User: The site on this target, the transcriptional regulator MraZ from Coriobacteriia, has a proline set in a strand. How does a minibinder meet it?
Target: MLIGAYPMSVDAKARVTLPSAFRRQMDKTIVLVPFAGHVNGFTQQDFTTWLNGLFDHGEERFNPRDRRDAKLKSGILGAALEVDLDSAGRLALGKLDASKPGSRERLGLTADVVVVGQEDHFEVWNAQKWNAEQESFEEDIDSLLYGDEGAR
Starting binder: MKKKLEKELKEYQFSYRLAANNLDAFIDGFSDDPGAADEEDLARAKGWAENLVKAAKLVKKTEKELAQ

Structure prediction before any mutation:
């Protein structure tokens, strides 16, 4: 299970080393999925499970005749990349730019990042954006857990 | 004043964690073959070690200021 948040640095070759705790739980091949504001990293098996779970609504499953399901699945699969970790556990984020120029700049993944565990995958966030999200969460946690009843 | 010091402390703690995680990942990544680390890898590791010490000193100093 991937948990915790690990500040890390992107090097001049656009690589980031995975935290030791995450590296030991990953396969050599990482599926990278650029998503709203960050990049997700999965094993191939966990990516398949996660992708199928997006369309599982009880007894409803992926419906290829539903244009929204088909478009979402196609968009995710078309944006996904397979990248192998090197022998030092480095992940080549530069492959995002080879696929779509300017991707790392748009996602803010050029210098300091935070690698965050999300149980069955990890996320790579711009460090400033992640820290801002954590400040907002710290302000909101009681409301999120207990609602406004605790605000008396 | 106290909120400003608390924000600075969080920044220094982040810098410490950044240096610590990068250094730990370097150690882990080259543990089986230290000779595979090139000059750029070694320079980065040295920089992270230096930043680790610098951040620890700033954390200590800022914590003392907050306790006053």
């Amino acid at each position: 299970m991937l948990i915790g948040a690990y500040p890390m640095s992107v090097d001049a070759k656009a690589r980031v080393t995975l935290p030791s705790a995450f590296r030991r739980q990953m396969d050599k091949t990482i599926v990278l999925v650029p998503f709203a504001g960050h990049v997700n990293g999965f094993t191939q098996q966990d990516f398949t499970t996660w992708l199928n779970g997006l369309f599982d609504h009880g007894e409803e499953r992926f419906n290829p005749r539903d244009r929204r399901d088909a478009k979402l699945k196609s968009g995710i699969l078309g944006a996904a990349l397979e990248v192998d970790l090197d022998s030092a556990g480095r992940l080549a984020l530069g492959k995002l730019d080879a696929s779509k120029p300017g991707s790392r700049e748009r996602l803010g993944l050029t210098a300091d990042v935070v690698v965050v565990g999300q149980e069955d995958h990890f996320e790579v966030w711009n460090a400033q954006k992640w820290n801002a999200e954590q400040e907002s969460f710290e302000e909101d946690i009681d409301s999120l857990l207990y609602g406004d009843e605790g605000a008396r | 004043m106290k909120k400003k010091l608390e924000k600075e402390l969080k920044e220094y703690q982040f810098s410490y964690r950044l240096a610590a995680n990068n250094l730990d990942a370097f150690i882990d990544g080259f543990s089986d073959d230290p000779g595979a680390a090139d000059e750029e890898d070694l320079a980065r590791a040295k920089g992270w070690a230096e930043n680790l010490v610098k951040a620890a000193k700033l954390v200590k100093k800022t914590e003392k200021e907050l306790a006053q």

Model: The binder's first helix lies over that proline, Pro7, and its neighbors Met8 and Ser9, then reaches the target's Arg23 and Arg24. Its second helix touches the target's Asp11 and Arg90. All structures and effects here come from computation, not experiment. Each design is compared with the template, the best binder so far.

User: What does Asn22→His/Ala25→Leu do to the binder?

Model: It is predicted to destabilize the complex severely, leaving no reliable binding pose. In the template, Asn22 hydrogen-bonds to the backbone and side chain of the target's Ser9, and Ala25 rests against the target's Thr17. Both replacements are larger, so either may crowd the interface.

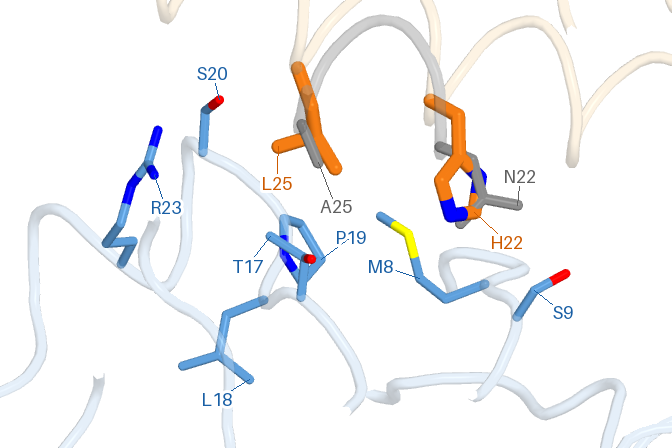
Asn22→His/Ala25→Leu near the target's Met8, Ser9 and Thr17, with old side chains gray, new ones orange and target residues blue. The close-ups each come from a single predicted structure, whose polar contacts are dashed; the text goes by what most predictions agree on, which may be fewer bonds.

User: And Asn21→Phe/Gly29→Asn?

Model: This pair is predicted to destabilize the complex. Phe21 still touches the target's Tyr6 and Pro7, but its ring cannot make Asn21's hydrogen bond to the Pro7 backbone. Asn29 gains hydrogen bonds to the target's Arg23 and Ala88, while Asp28 loses its salt bridge to Arg23 and Asn22 its bond to the Ser9 side chain. The losses apparently outweigh the gains.

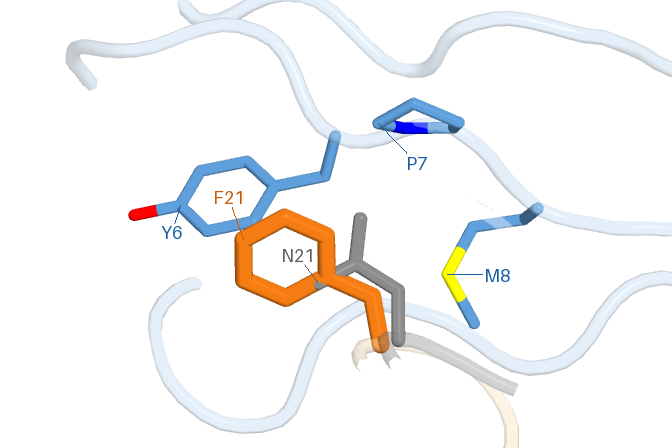
Asn21→Phe beside the target's Tyr6, Pro7 and Met8.

User: How about Leu18→Arg/Gly29→Ala?

Model: Strong destabilization is predicted, and the binder's placement becomes uncertain. Leu18 sits against the target's Pro7, Met8 and Asp112, where arginine may be too bulky. Gly29 only grazes the target, though an added methyl could matter too.

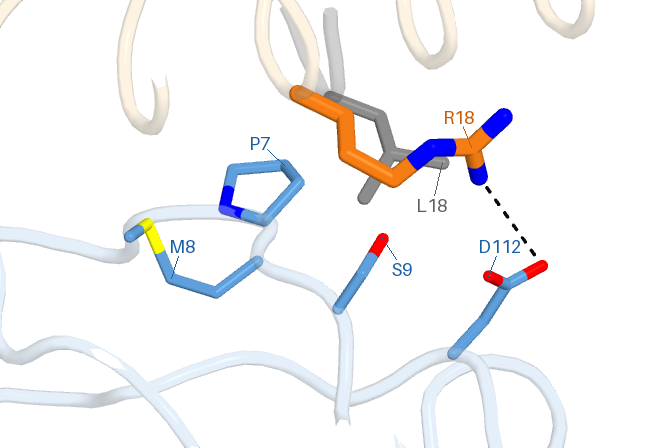
Leu18→Arg near the target's Pro7, Met8 and Asp112.

User: What happens with Asp24→Ala/Ala25→Leu?

Model: The complex is predicted to be greatly destabilized, with no dependable pose. Alanine cannot make Asp24's hydrogen bond to the target's Ser20. Both designs carrying Leu25 fare badly, which suggests little room by the target's Thr17, although neither isolates that mutation.

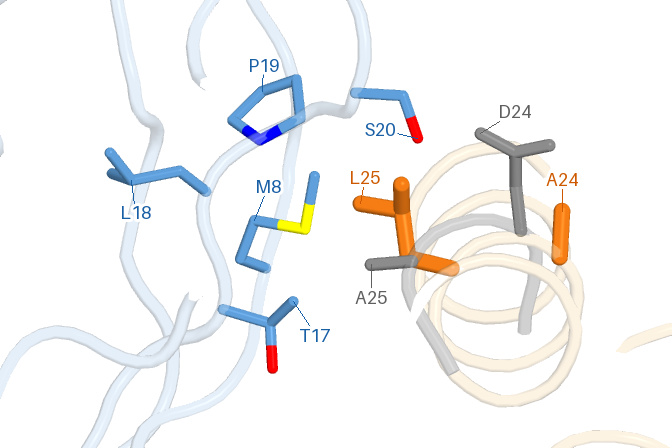
Asp24→Ala/Ala25→Leu near the target's Thr17 and Ser20.

User: What about Phe14→Met/Asp41→Glu?

Model: These mutations are predicted to destabilize the complex sharply, and no clear pose emerges. Phe14 nestles among the target's Pro7, Val114, Ala127 and Asn131, a largely nonpolar patch that flexible methionine may fill less well. Glu41 keeps the charge of Asp41, but its length could disturb the salt bridge to the target's Arg90.

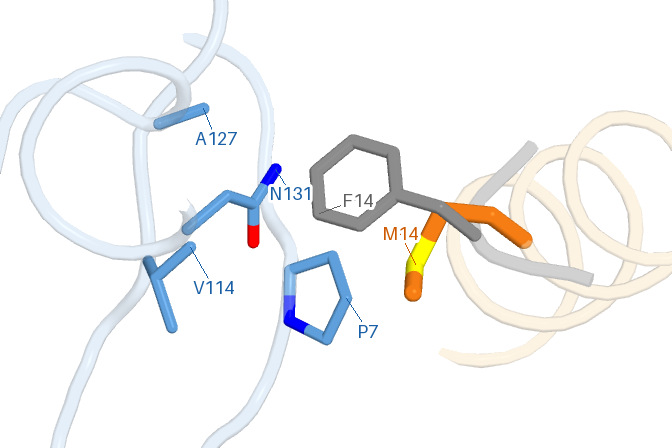
Phe14→Met among the target's Pro7, Val114, Ala127 and Asn131.

User: And Leu18→Asp/Arg44→Ile?

Model: A large destabilization is predicted, without a trustworthy pose. Aspartate would bring a negative charge toward the target's Asp112, while isoleucine removes a positive one beside its Asp11. Both plausibly make the electrostatics less favorable.

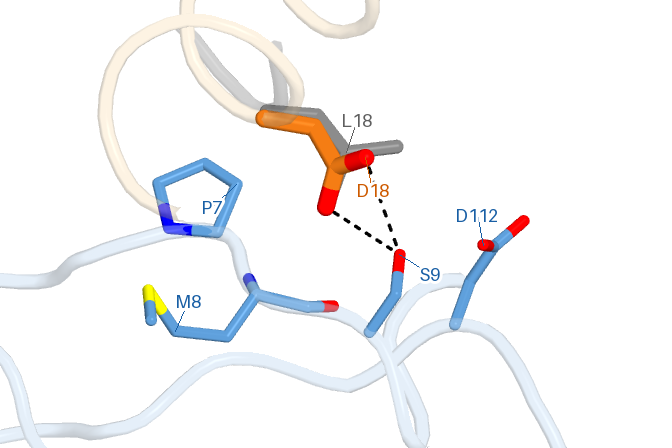
Leu18→Asp near the target's Pro7, Met8 and Asp112.

User: How does Phe14→Arg/Arg17→Lys fare?

Model: It is predicted to destabilize the complex. Arg14 forms a salt bridge with the target's Glu135 but gives up Pro7, Val114 and Ala127. Lys17 stays against Pro7 without Arg17's hydrogen bond to the target's Ala5 backbone, and the binder's Leu18 and Asn22 lose contacts too. The new charge pair seems a poor trade for the ring's fit.

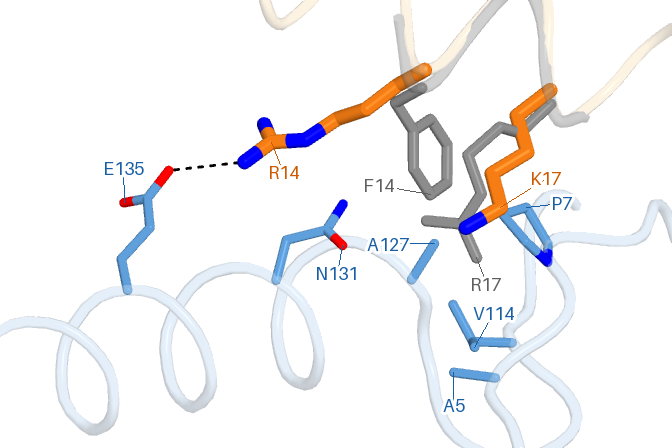
Phe14→Arg/Arg17→Lys near the target's Ala5, Pro7, Val114 and Glu135.

User: What does Glu8→Leu/Asn21→Ser do?

Model: It is predicted to stabilize the complex, and it becomes the template. Ser21 keeps the hydrogen bond to the target's Pro7 backbone with a smaller side chain, which may sit more easily against the strand. The binder's position 8 has no lasting target contact before or after. With no contacts gained, the cause remains unclear.

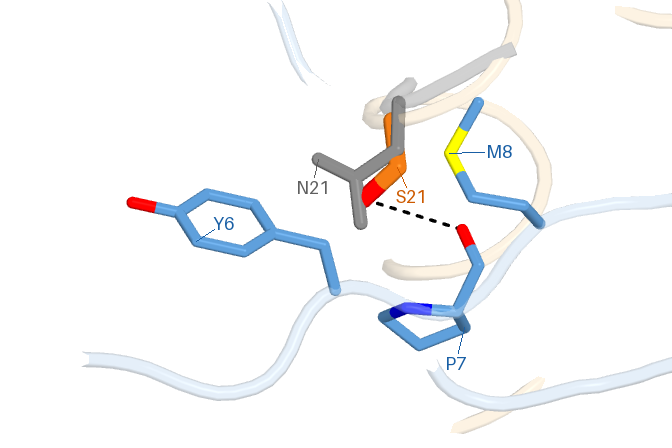
Asn21→Ser beside the target's Tyr6, Pro7 and Met8.

User: And Phe14→Tyr/Gly29→Asn on that template?

Model: The pair is predicted to destabilize the complex heavily, leaving the pose unresolved. Tyrosine's hydroxyl may find no room or partner near the target's Val114 and Ala127. Asn29 also appears in an earlier destabilized design, so it could be responsible as well.

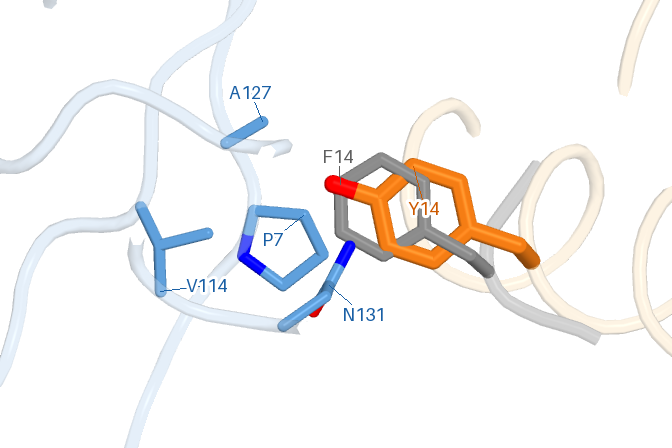
Phe14→Tyr among the target's Pro7, Val114, Ala127 and Asn131.

User: What about Leu18→Glu/Asp28→Asn?

Model: Destabilization is predicted. Glu18 retains contact with the target's Pro7 and Met8 and hydrogen-bonds to Ser9, but lies close to the like-charged Asp112. Neutral Asn28 hydrogen-bonds to the target's Ser20 while forfeiting the salt bridges to Arg23 and Arg24. Both charge changes probably cost something.

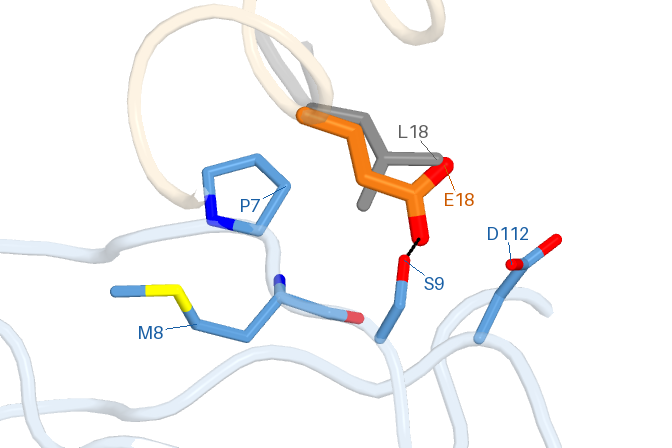
Leu18→Glu near the target's Pro7, Met8, Ser9 and Asp112.

User: And Leu18→Ile/Asp28→Gln?

Model: Together they are predicted to destabilize the complex greatly. Ile18 touches the same target residues as leucine, but Gln28 lacks the salt bridges to Arg23 and Arg24, and Phe14 slips off the target's Val114. Lost charge pairing likely contributes, though the contacts do not fully explain so large an effect.

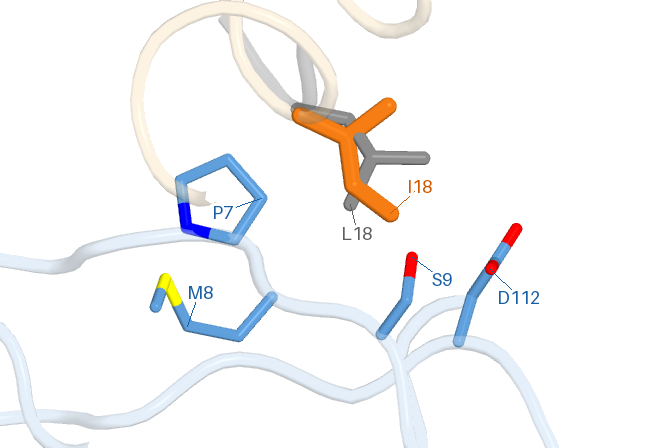
Leu18→Ile near the target's Pro7, Met8 and Asp112.

User: How about Arg17→Val/Arg44→Gln?

Model: Predicted stability is essentially unchanged, and the template stays. Val17 leans on the target's Pro7 as Arg17 does, Gln44 only brushes the target's Asp11, and Phe14 loses contact with Val114. Neither arginine appears essential in this template.

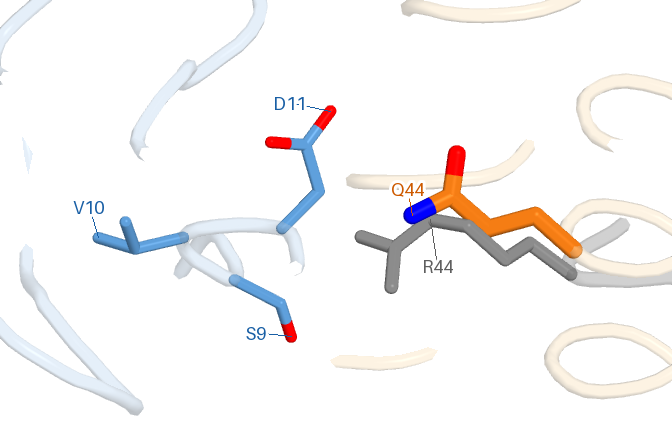
Arg44→Gln near the target's Ser9, Val10 and Asp11.

User: What comes of Ala37→Tyr/Trp48→Phe?

Model: This design is predicted to stabilize the complex and is carried forward as the template. Ala37, in the binder's loop, has no lasting target contact, whereas Tyr37 lies against the target's Ala88 and Arg90. Phe48 settles onto Ser9, which tryptophan only skims. The binder's Phe30 leaves Ala88, but Asp32 gains a salt bridge to the target's Arg23 and Asp33 a hydrogen bond to its Ser87. The broader interface probably helps, though neither mutation can take sole credit.

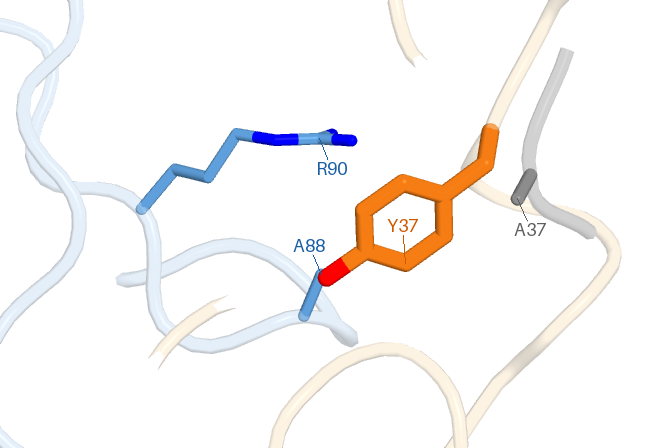
Ala37→Tyr beside the target's Ala88 and Arg90.

User: And Asn22→Phe/Phe48→Thr from there?

Model: The complex is predicted to be destabilized. Phe22 cannot reproduce Asn22's hydrogen bonds to the target's Ser9, and Thr48 no longer reaches that serine. The binder's Ala25 also comes away from the target's Met8 and Thr17, suggesting that the helix sits less closely.

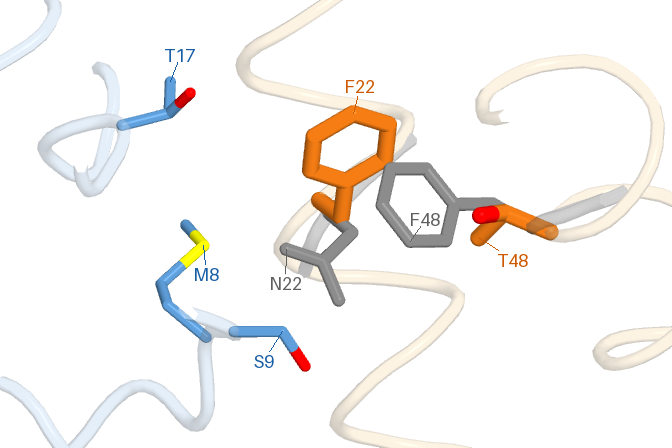
Asn22→Phe/Phe48→Thr near the target's Met8, Ser9 and Thr17.

User: What does Asp28→Asn/Asp33→Lys do?

Model: It is predicted to destabilize the complex. Asn28 again trades the salt bridges to the target's Arg23 and Arg24 for a hydrogen bond to Ser20. Lys33 touches the target's Ser87 without hydrogen-bonding, and Asp32 loses its salt bridge too. This arginine-bearing surface seems to prefer acidic partners.

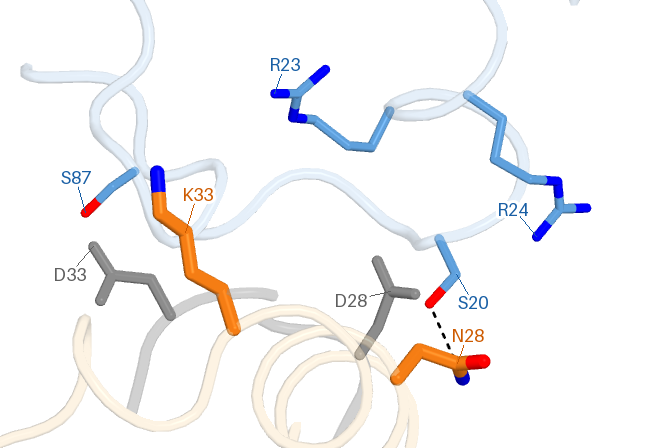
Asp28→Asn/Asp33→Lys near the target's Ser20, Arg23, Arg24 and Ser87.

User: How about Leu18→Lys/Ala36→Pro?

Model: The prediction is a destabilized complex. Lys18 keeps leucine's contacts and adds a salt bridge to the target's Asp112, and Pro36 preserves the backbone hydrogen bond to its Arg90. However, Ala25 parts from the target's Met8 and Phe48 from Ser9. Lysine may fit less well than leucine, or proline may strain the loop.

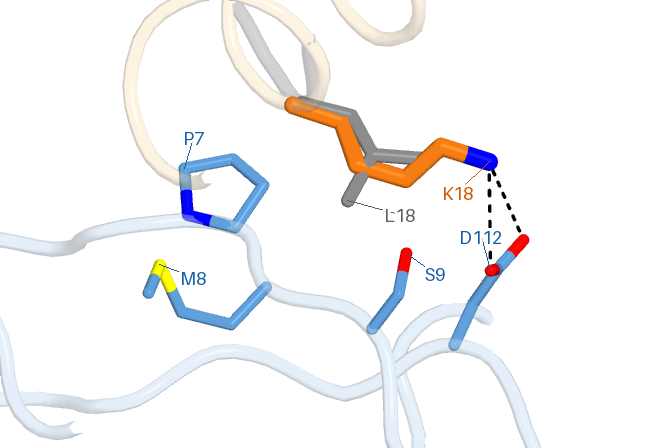
Leu18→Lys near the target's Pro7, Met8 and Asp112.

User: And Asn22→Leu/Glu40→Gln?

Model: Severe destabilization is predicted, with no credible pose. Leucine is close to asparagine in size but cannot hydrogen-bond to the target's Ser9 through its side chain. Glu40 has only a glancing contact with the target's Ala12, making position 22 the likelier cause.

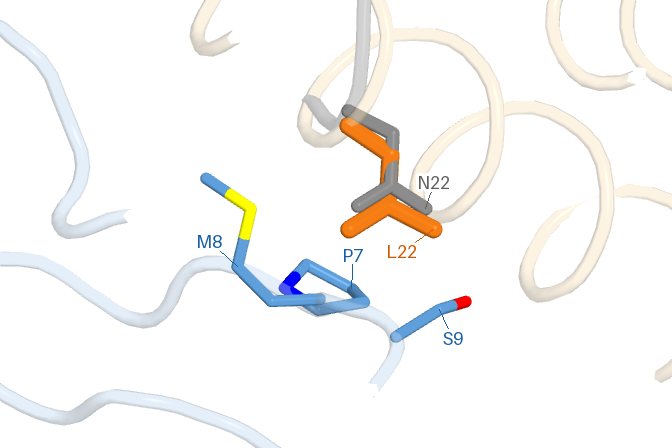
Asn22→Leu, laid onto the template's pose, near the target's Pro7, Met8 and Ser9.

User: What about Asn22→Gln/Arg44→Ser?

Model: These are predicted to destabilize the complex. Gln22 keeps an amide and touches the target's Met8 and Ser9, yet the hydrogen bonds vanish, perhaps because it is too long. Ser44 loses Arg44's contact with the target's Asp11 and the hydrogen bond to the Ser9 backbone that arginine makes in this template. The binder's Leu18, Ala25 and Phe48 also shed contacts.

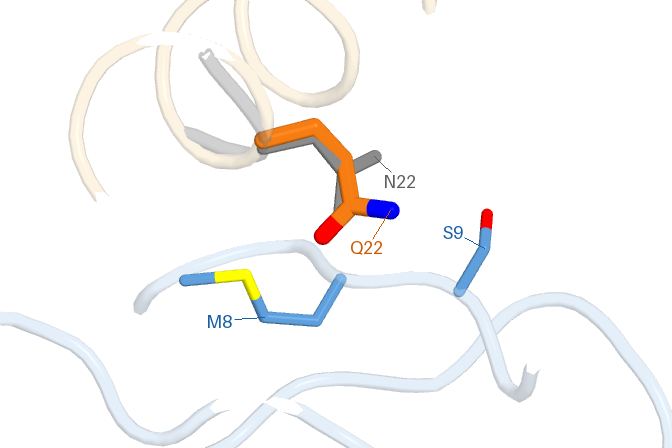
Asn22→Gln beside the target's Met8 and Ser9.

User: Which design is best overall?

Model: The one carrying Glu8→Leu/Asn21→Ser/Ala37→Tyr/Trp48→Phe. It is predicted to stabilize the complex greatly relative to the start, and its interface is modelled with confidence.
Final binder: MKKKLEKLLKEYQFSYRLAASNLDAFIDGFSDDPGAYDEEDLARAKGFAENLVKAAKLVKKTEKELAQ

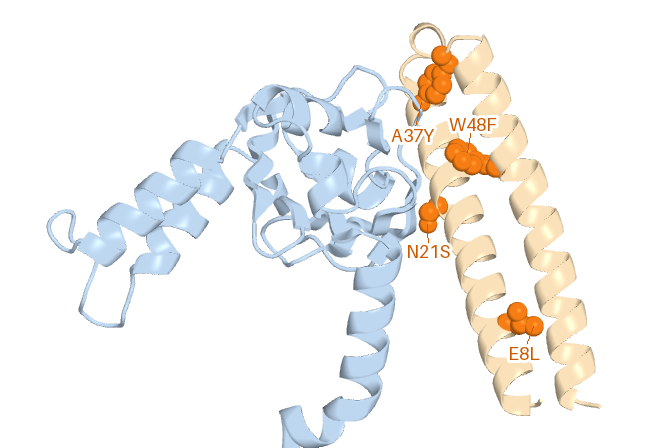
The final complex, with the target pale blue, the binder pale orange and side chains that differ from the start as orange spheres.

User: What does this target want from a binder?

Model: Mutations come in pairs here, so preferences at single positions are inferences. Around the target's Pro7, the predictions favor nonpolar side chains, Phe14 and Leu18, and a small hydrogen-bond donor, Ser21. They favor Asn22 for bonding to the target's Ser9, Phe48 against that same serine, and compact Ala25 by its Thr17. Farther along, they favor the acidic Asp28 and Asp32 facing the target's Arg23, Asp33 at its Ser87, and aromatic Tyr37 over its Ala88 and Arg90.

Positions 17 and 44 look more tolerant, at least of valine and glutamine in an earlier template. The predictions argue against charges at 14 or 18, even ones that form a salt bridge, against extra bulk at 21, 25 or 29, and against replacing Asn22 or neutralizing Asp28.